# Design review: a minibinder for a Paenibacillus HPr family phosphocarrier protein

Target, the HPr family phosphocarrier protein: METEVIIHNPLGIHSRPAGAVMKMAALFPCDVRLIKADKEANGKSIVSILALEMNYGDKVVLKTSGEREEEALRQIGAVLSAVFE

Starting binder: SKEIEELERLFEKAKSPYEKIEIIEEFVKKYGKKLARFLKHLFVSVVLNEFDDIEEKKKVIRKYRDSIGLTKNDKRLFQGKEDAKELIEAFND

All structures and binding outcomes here are computed predictions, with no affinity measurements behind them.

## Step 1

Status of p.Phe38Leu/p.Leu42Gln/p.Gln79Met: predicted affinity falls far below that of the reference (the best design so far, here the starting binder), which stays.

Binder Leu42, in helix 2, lies against target Ile46, Val47 and Leu50. Gln42 gains a hydrogen bond to the Val47 backbone but loses Ile46, and the binder's hydrogen bond to the target Ser15 backbone also goes. Binder Leu38 keeps the old partners, target Leu50 and Ala51, while Met79 only grazes target Arg16. A polar amide on a hydrophobic patch is the likeliest cost.

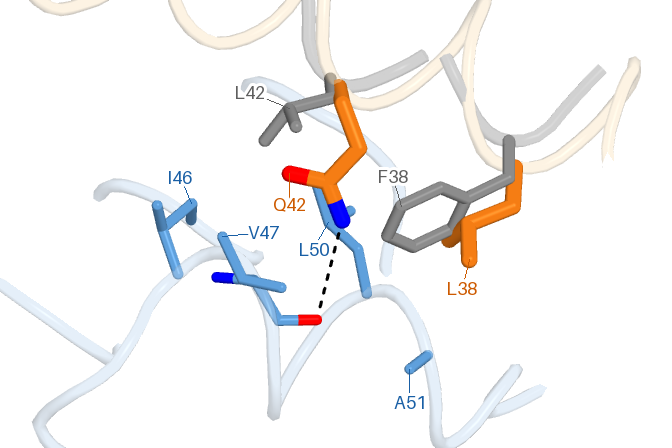
Binder p.Leu42Gln/p.Phe38Leu beside target Ile46, Val47, Leu50 and Ala51, with old side chains gray, new ones orange and target residues blue. Here and below, any dashes link polar atoms that lie close in one sampled model; the text goes by what most predictions agree on, which may be fewer bonds.

## Step 2

Note on p.Lys75Phe/p.Leu77Ala/p.Gln79Leu: it greatly weakens predicted affinity and is dropped.

The variant has no reliable placement on the target. In the reference, binder Lys75 in helix 4 has no lasting contact, while Leu77 and Gln79 merely brush target Ser15 and Arg16. Such marginal contacts do not explain the loss.

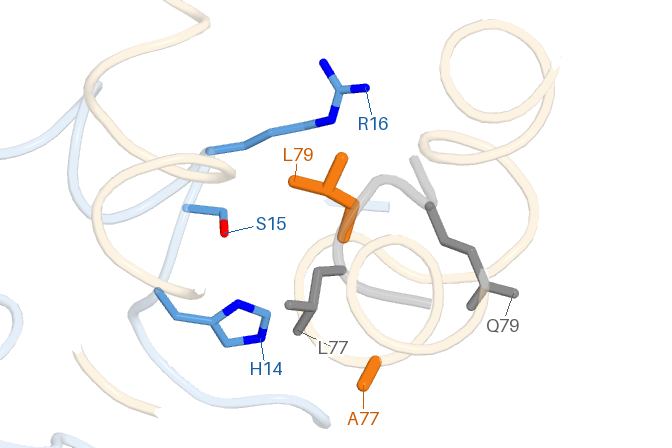
Binder p.Gln79Leu/p.Leu77Ala, overlaid on the earlier pose, near target His14, Ser15 and Arg16.

## Step 3

Taken together, p.Leu7Phe/p.Leu77Tyr/p.Glu82Leu appears in the model to strongly disfavor binding, so the reference stands.

The binding position is again uncertain. Binder Leu7, in helix 1, rests against target Val47, where a ring may be too bulky. Binder Leu77 and Glu82 hardly reach the target, but their replacements could also contribute.

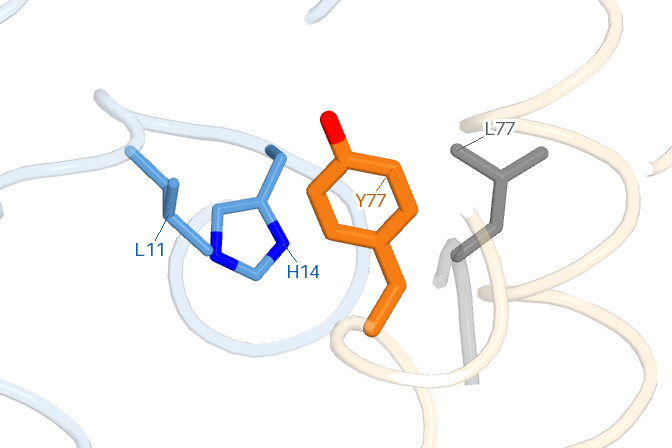
Binder p.Leu77Tyr near target Leu11 and His14.

## Step 4

Versus the reference, p.Ser45Ala/p.Lys63Glu/p.Asn73Asp is predicted to bind about equally well, and it is not adopted.

Binder Ser45, in helix 2, hydrogen-bonds to the target Ser15 backbone and touches Ile46. Alanine gives up the bond but fits against both residues, suggesting that small size matters more than the hydroxyl. Binder positions 63 and 73 stay out of the interface.

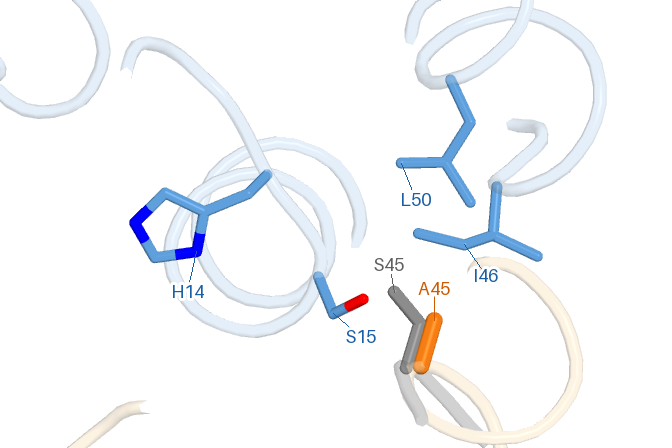
Binder p.Ser45Ala among target His14, Ser15, Ile46 and Leu50.

## Step 5

The p.His41Met/p.Gln79Ala/p.Gly80Tyr variant's predicted affinity is higher than the reference's, and it becomes the new reference.

Binder Gly80, in a loop, only skims target Arg16 and Glu85. Tyr80 spreads across Leu11, Arg16, Pro17, Phe84 and Glu85, whose nonpolar surfaces suit an aromatic ring. Binder Met41 keeps the contact with target His14, and Ala79 just reaches target Leu11. The added packing probably drives the gain, though this step does not isolate it.

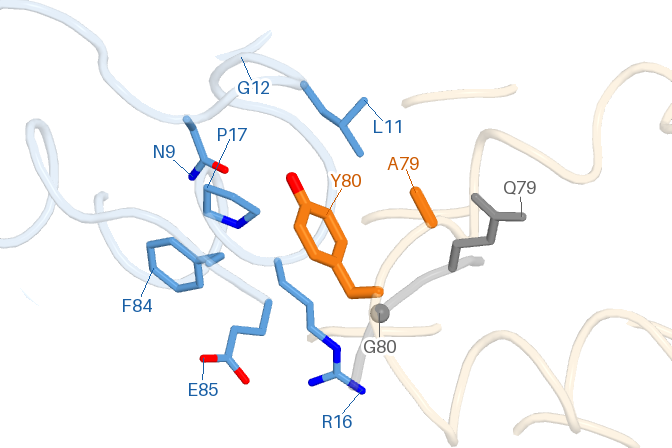
Binder p.Gly80Tyr/p.Gln79Ala with target Leu11, Arg16, Pro17, Phe84 and Glu85.

## Step 6

Status of p.Leu7Tyr/p.Leu48Tyr/p.Asn49Phe: modelled affinity is greatly diminished, and the edits are discarded.

No dependable complex emerges. Binder Asn49, in helix 2, hydrogen-bonds to the target Ser15 backbone, sits against Gly19 and bonds through its own backbone to Lys23. Phenylalanine cannot make the side-chain bond. The binder's new tyrosines may also crowd target Val47 and Arg16.

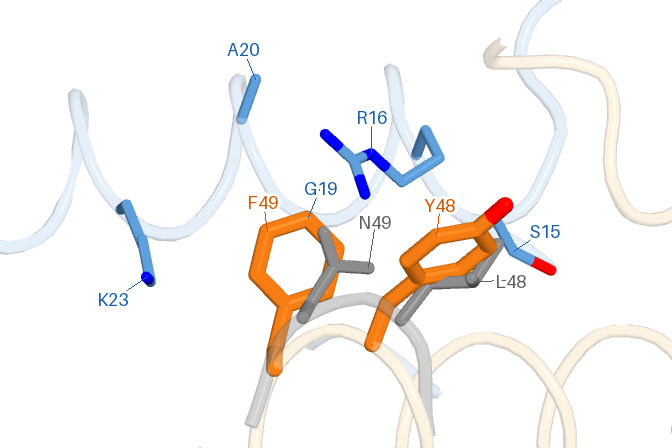
Binder p.Asn49Phe/p.Leu48Tyr near target Ser15, Arg16, Gly19 and Lys23.

## Step 7

Note on p.Leu42His/p.Lys57Arg/p.Lys81Thr: it sharply weakens expected affinity, leaving the reference in place.

The model cannot settle on a pose. As in step 1, binder Leu42 turns polar, which plausibly suits target Ile46, Val47 and Leu50 poorly. Binder Arg57 preserves a positive charge that lies near target Arg16 in the reference. Thr81 replaces a binder loop residue that touches target Glu85 and pairs with its backbone.

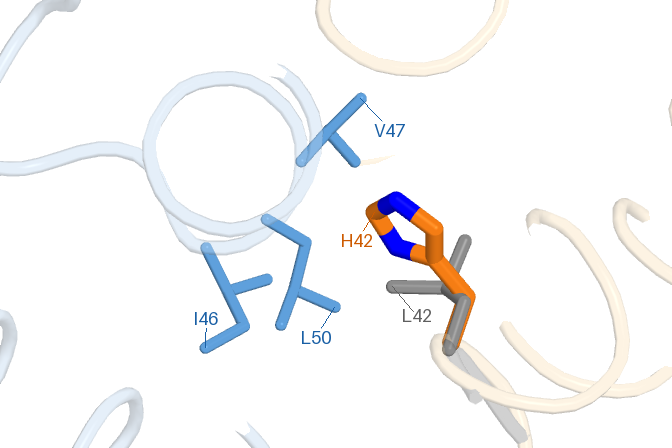
Binder p.Leu42His, overlaid on the earlier pose, against target Ile46, Val47 and Leu50.

## Step 8

As a set, p.Met41Gln/p.Asn49His/p.Lys57Arg is predicted to disfavor binding heavily and is not kept.

Binder His49 hydrogen-bonds to the backbone of target Arg16 instead of Ser15, and Gln41 leaves target His14 for Ser15 and Leu50. Binder Arg57 has no steady partner. In the binder's loop, Tyr80 loses target Leu11 and Lys81 loses its backbone bond to Glu85. The helix 2 edits may shift the fit enough to loosen the loop.

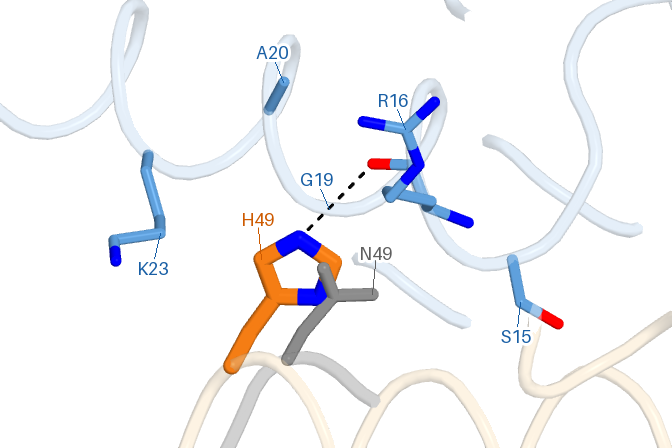
Binder p.Asn49His near target Ser15, Arg16, Gly19 and Lys23.

## Step 9

Versus the reference, p.Glu8Asp/p.Ala36Gly/p.Leu48Val binds better in the prediction, and all three edits carry forward.

Binder Asp8, in helix 1, keeps the hydrogen bond to target Ser45 and the contact with Val47, but no longer lies against that serine. Binder Val48 meets target Arg16 as leucine does, and position 36 stays clear of the target. Shorter side chains may fit more neatly, but the contacts offer no clear explanation.

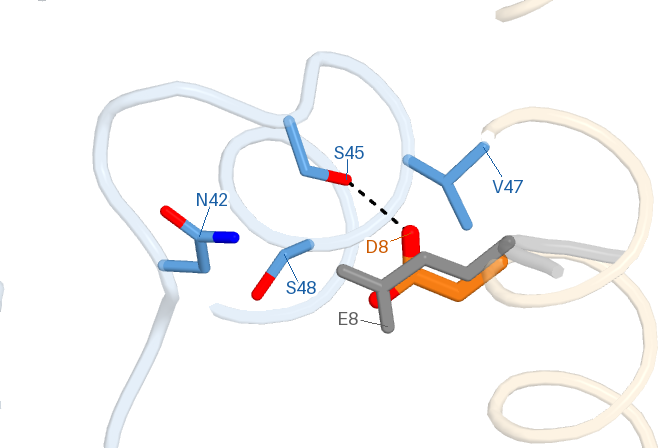
Binder p.Glu8Asp near target Asn42, Ser45, Val47 and Ser48.

## Step 10

The p.Phe11Leu/p.Asn49Leu/p.Asp83Gly variant's computed affinity is far lower than the reference's, so it is set aside.

Its placement is unresolved. The edits remove the binder's Phe11 ring from target Ile46 and Val47, its Asn49 amide from the Ser15 backbone, and its Asp83 salt bridge with Arg16. Any of these could matter.

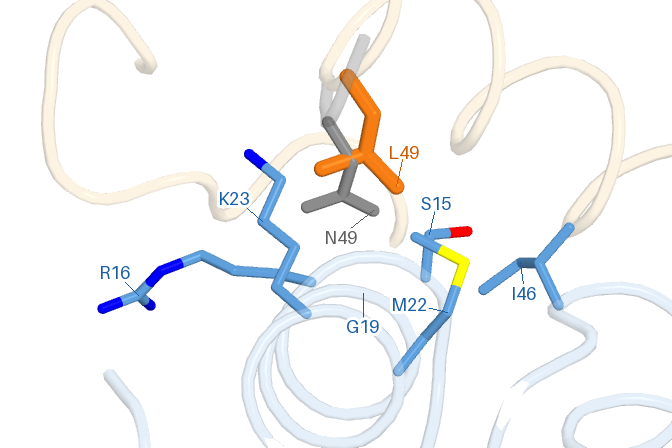
Binder p.Asn49Leu near target Ser15, Gly19, Lys23 and Ile46.

## Step 11

Status of p.Phe11Trp/p.Val48Thr/p.Tyr80Phe: predicted affinity drops steeply, and the reference is unchanged.

Binder Trp11 and Thr48 keep their predecessors' partners, but Phe80 only grazes target Arg16, giving up tyrosine's broad footprint. Binder Leu42 and Ser45 also lose target Ile46. The tyrosine hydroxyl may help seat the ring, or the bulkier Trp11 may displace the binder.

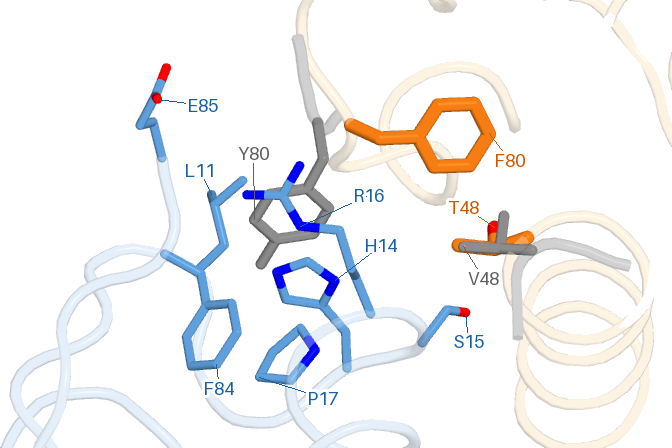
Binder p.Tyr80Phe/p.Val48Thr with target Leu11, Arg16, Pro17, Phe84 and Glu85.

## Step 12

Note on p.Phe11Val/p.Met41Thr/p.Tyr80Phe: it weakens modelled affinity severely and is dropped.

Binder Val11 reaches target Val47 but no longer Ile46, and Thr41 trades target His14 for Leu50. Binder Phe80 retains only target Arg16. Phenylalanine thus falls short of tyrosine's coverage with different companions, although the smaller helix residues probably cost packing too.

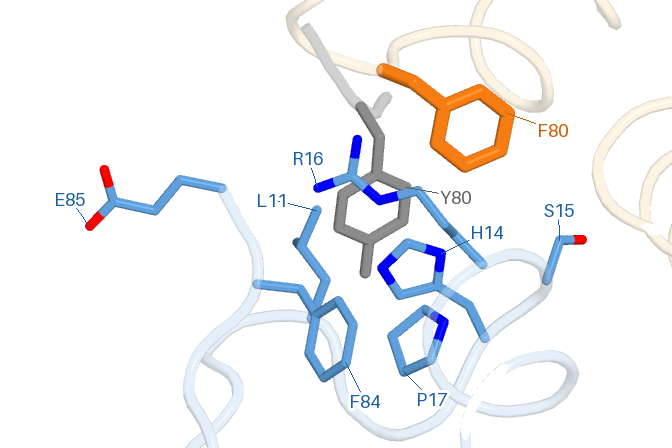
Binder p.Tyr80Phe near target Leu11, Ser15, Arg16, Pro17 and Phe84.

## Step 13

Taken together, p.Ala79Ser/p.Tyr80Trp/p.Glu82Lys appears to disfavor binding in the model, and the reference holds.

Binder Trp80 contacts target His14 and Arg16 but abandons Leu11, Pro17, Phe84 and Glu85, so a larger ring seems no substitute. Binder Glu82 forms a salt bridge with target Arg16 in this reference, which lysine cannot do. Binder Ser79 still only brushes target Leu11.

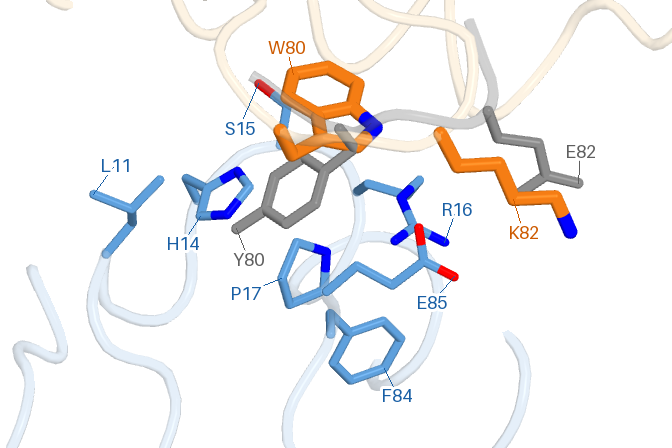
Binder p.Tyr80Trp/p.Glu82Lys with target His14, Arg16, Pro17 and Glu85.

## Step 14

Versus the reference, p.Phe38Val/p.Leu77Trp/p.Asp83Lys is predicted to bind much worse and is not adopted.

Binder Val38 loses target Leu50, touching Ala51 and Glu53 instead, and Lys83 forfeits the salt bridge to target Arg16. Binder Trp77 gains target His14, but Asn49 slips off target Gly19 and Tyr80 off Pro17. Reduced hydrophobic cover and the reversed charge are both plausible causes.

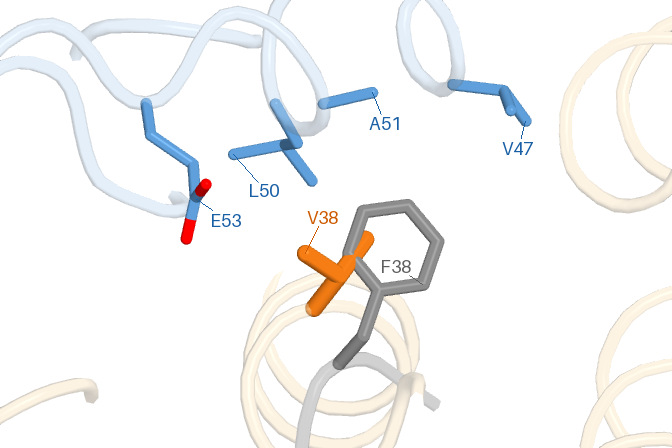
Binder p.Phe38Val near target Val47, Leu50, Ala51 and Glu53.

## Step 15

The p.Ser45Ala/p.Arg65Gly/p.Tyr80Gly variant's expected affinity is lower than the reference's, which remains in place.

Binder Gly80 only skims target Arg16 and Glu85, and Leu42 loses target Ile46. Binder Ala45 behaves as in step 4, where it is tolerated, and position 65 has no target partner. Losing the tyrosine is the likeliest cause, though glycine could also destabilize helix 3. The milder drop suggests that the companion edits in steps 11 and 12 add their own costs.

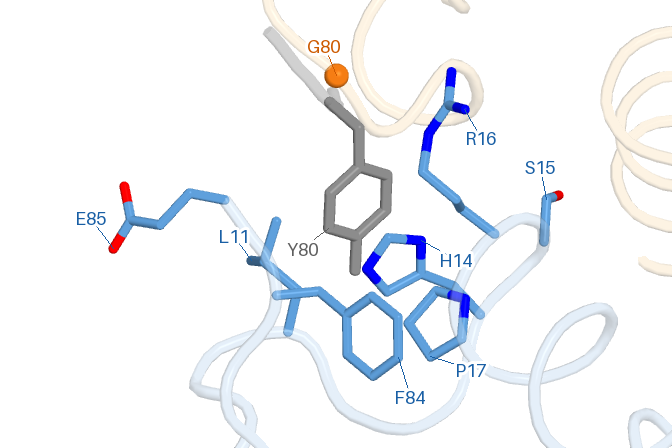
Binder p.Tyr80Gly near target Leu11, Arg16, Pro17, Phe84 and Glu85.

## Step 16

Status of p.Leu7Gln/p.Asp8Phe/p.Asn49Ser: predicted affinity is far below the reference's, and the edits are discarded.

No trustworthy pose results. Binder Gln7 is polar where leucine meets target Val47, and Phe8 cannot reproduce the hydrogen bond to target Ser45. Binder Ser49 may be too short to reach the target Ser15 backbone.

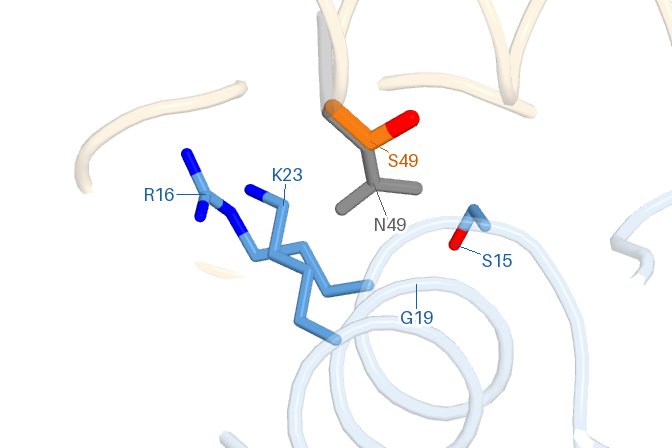
Binder p.Asn49Ser, overlaid on the earlier pose, near target Ser15, Arg16, Gly19 and Lys23.

## The best design

The step 9 design is the best overall, with a confidently modelled interface and far better predicted binding than the start. It carries p.Glu8Asp/p.Ala36Gly/p.His41Met/p.Leu48Val/p.Gln79Ala/p.Gly80Tyr.

Final binder: SKEIEELDRLFEKAKSPYEKIEIIEEFVKKYGKKLGRFLKMLFVSVVVNEFDDIEEKKKVIRKYRDSIGLTKNDKRLFAYKEDAKELIEAFND

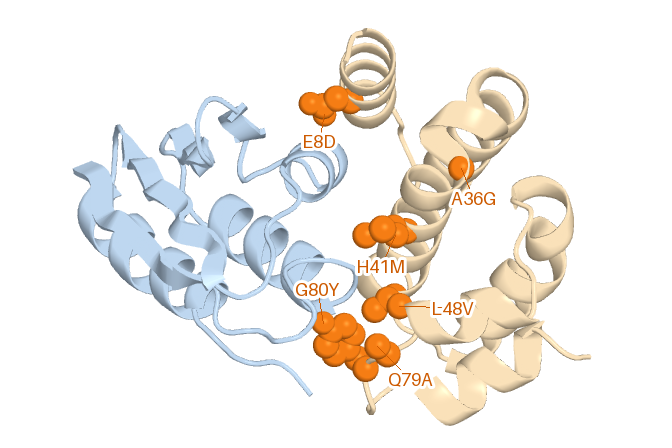
The final complex, with the target pale blue, the binder pale orange and side chains that differ from the start as orange spheres.

## What this target wants

Because edits come in groups, preferences at single positions are inferences. The predictions favor hydrophobic cover of target Ile46, Val47, Leu50 and Ala51 by binder Leu7, Phe11, Phe38 and Leu42. Beside that patch, binder Asp8 hydrogen-bonds to target Ser45.

Along binder helix 2, they favor Met41 against target His14, Val48 against Arg16, and a small residue at position 45 with Asn49 at Ser15. In the binder's loop, they favor Tyr80 across target Leu11, Arg16, Pro17, Phe84 and Glu85. The Lys81 backbone pairs with target Glu85, and acidic residues at 82 and 83 complement target Arg16.

The predictions argue against polar residues at binder position 42, resizing positions 7, 11 or 38, replacing Asn49 or Tyr80, even with another aromatic at 80, and putting positive charge at 82 or 83.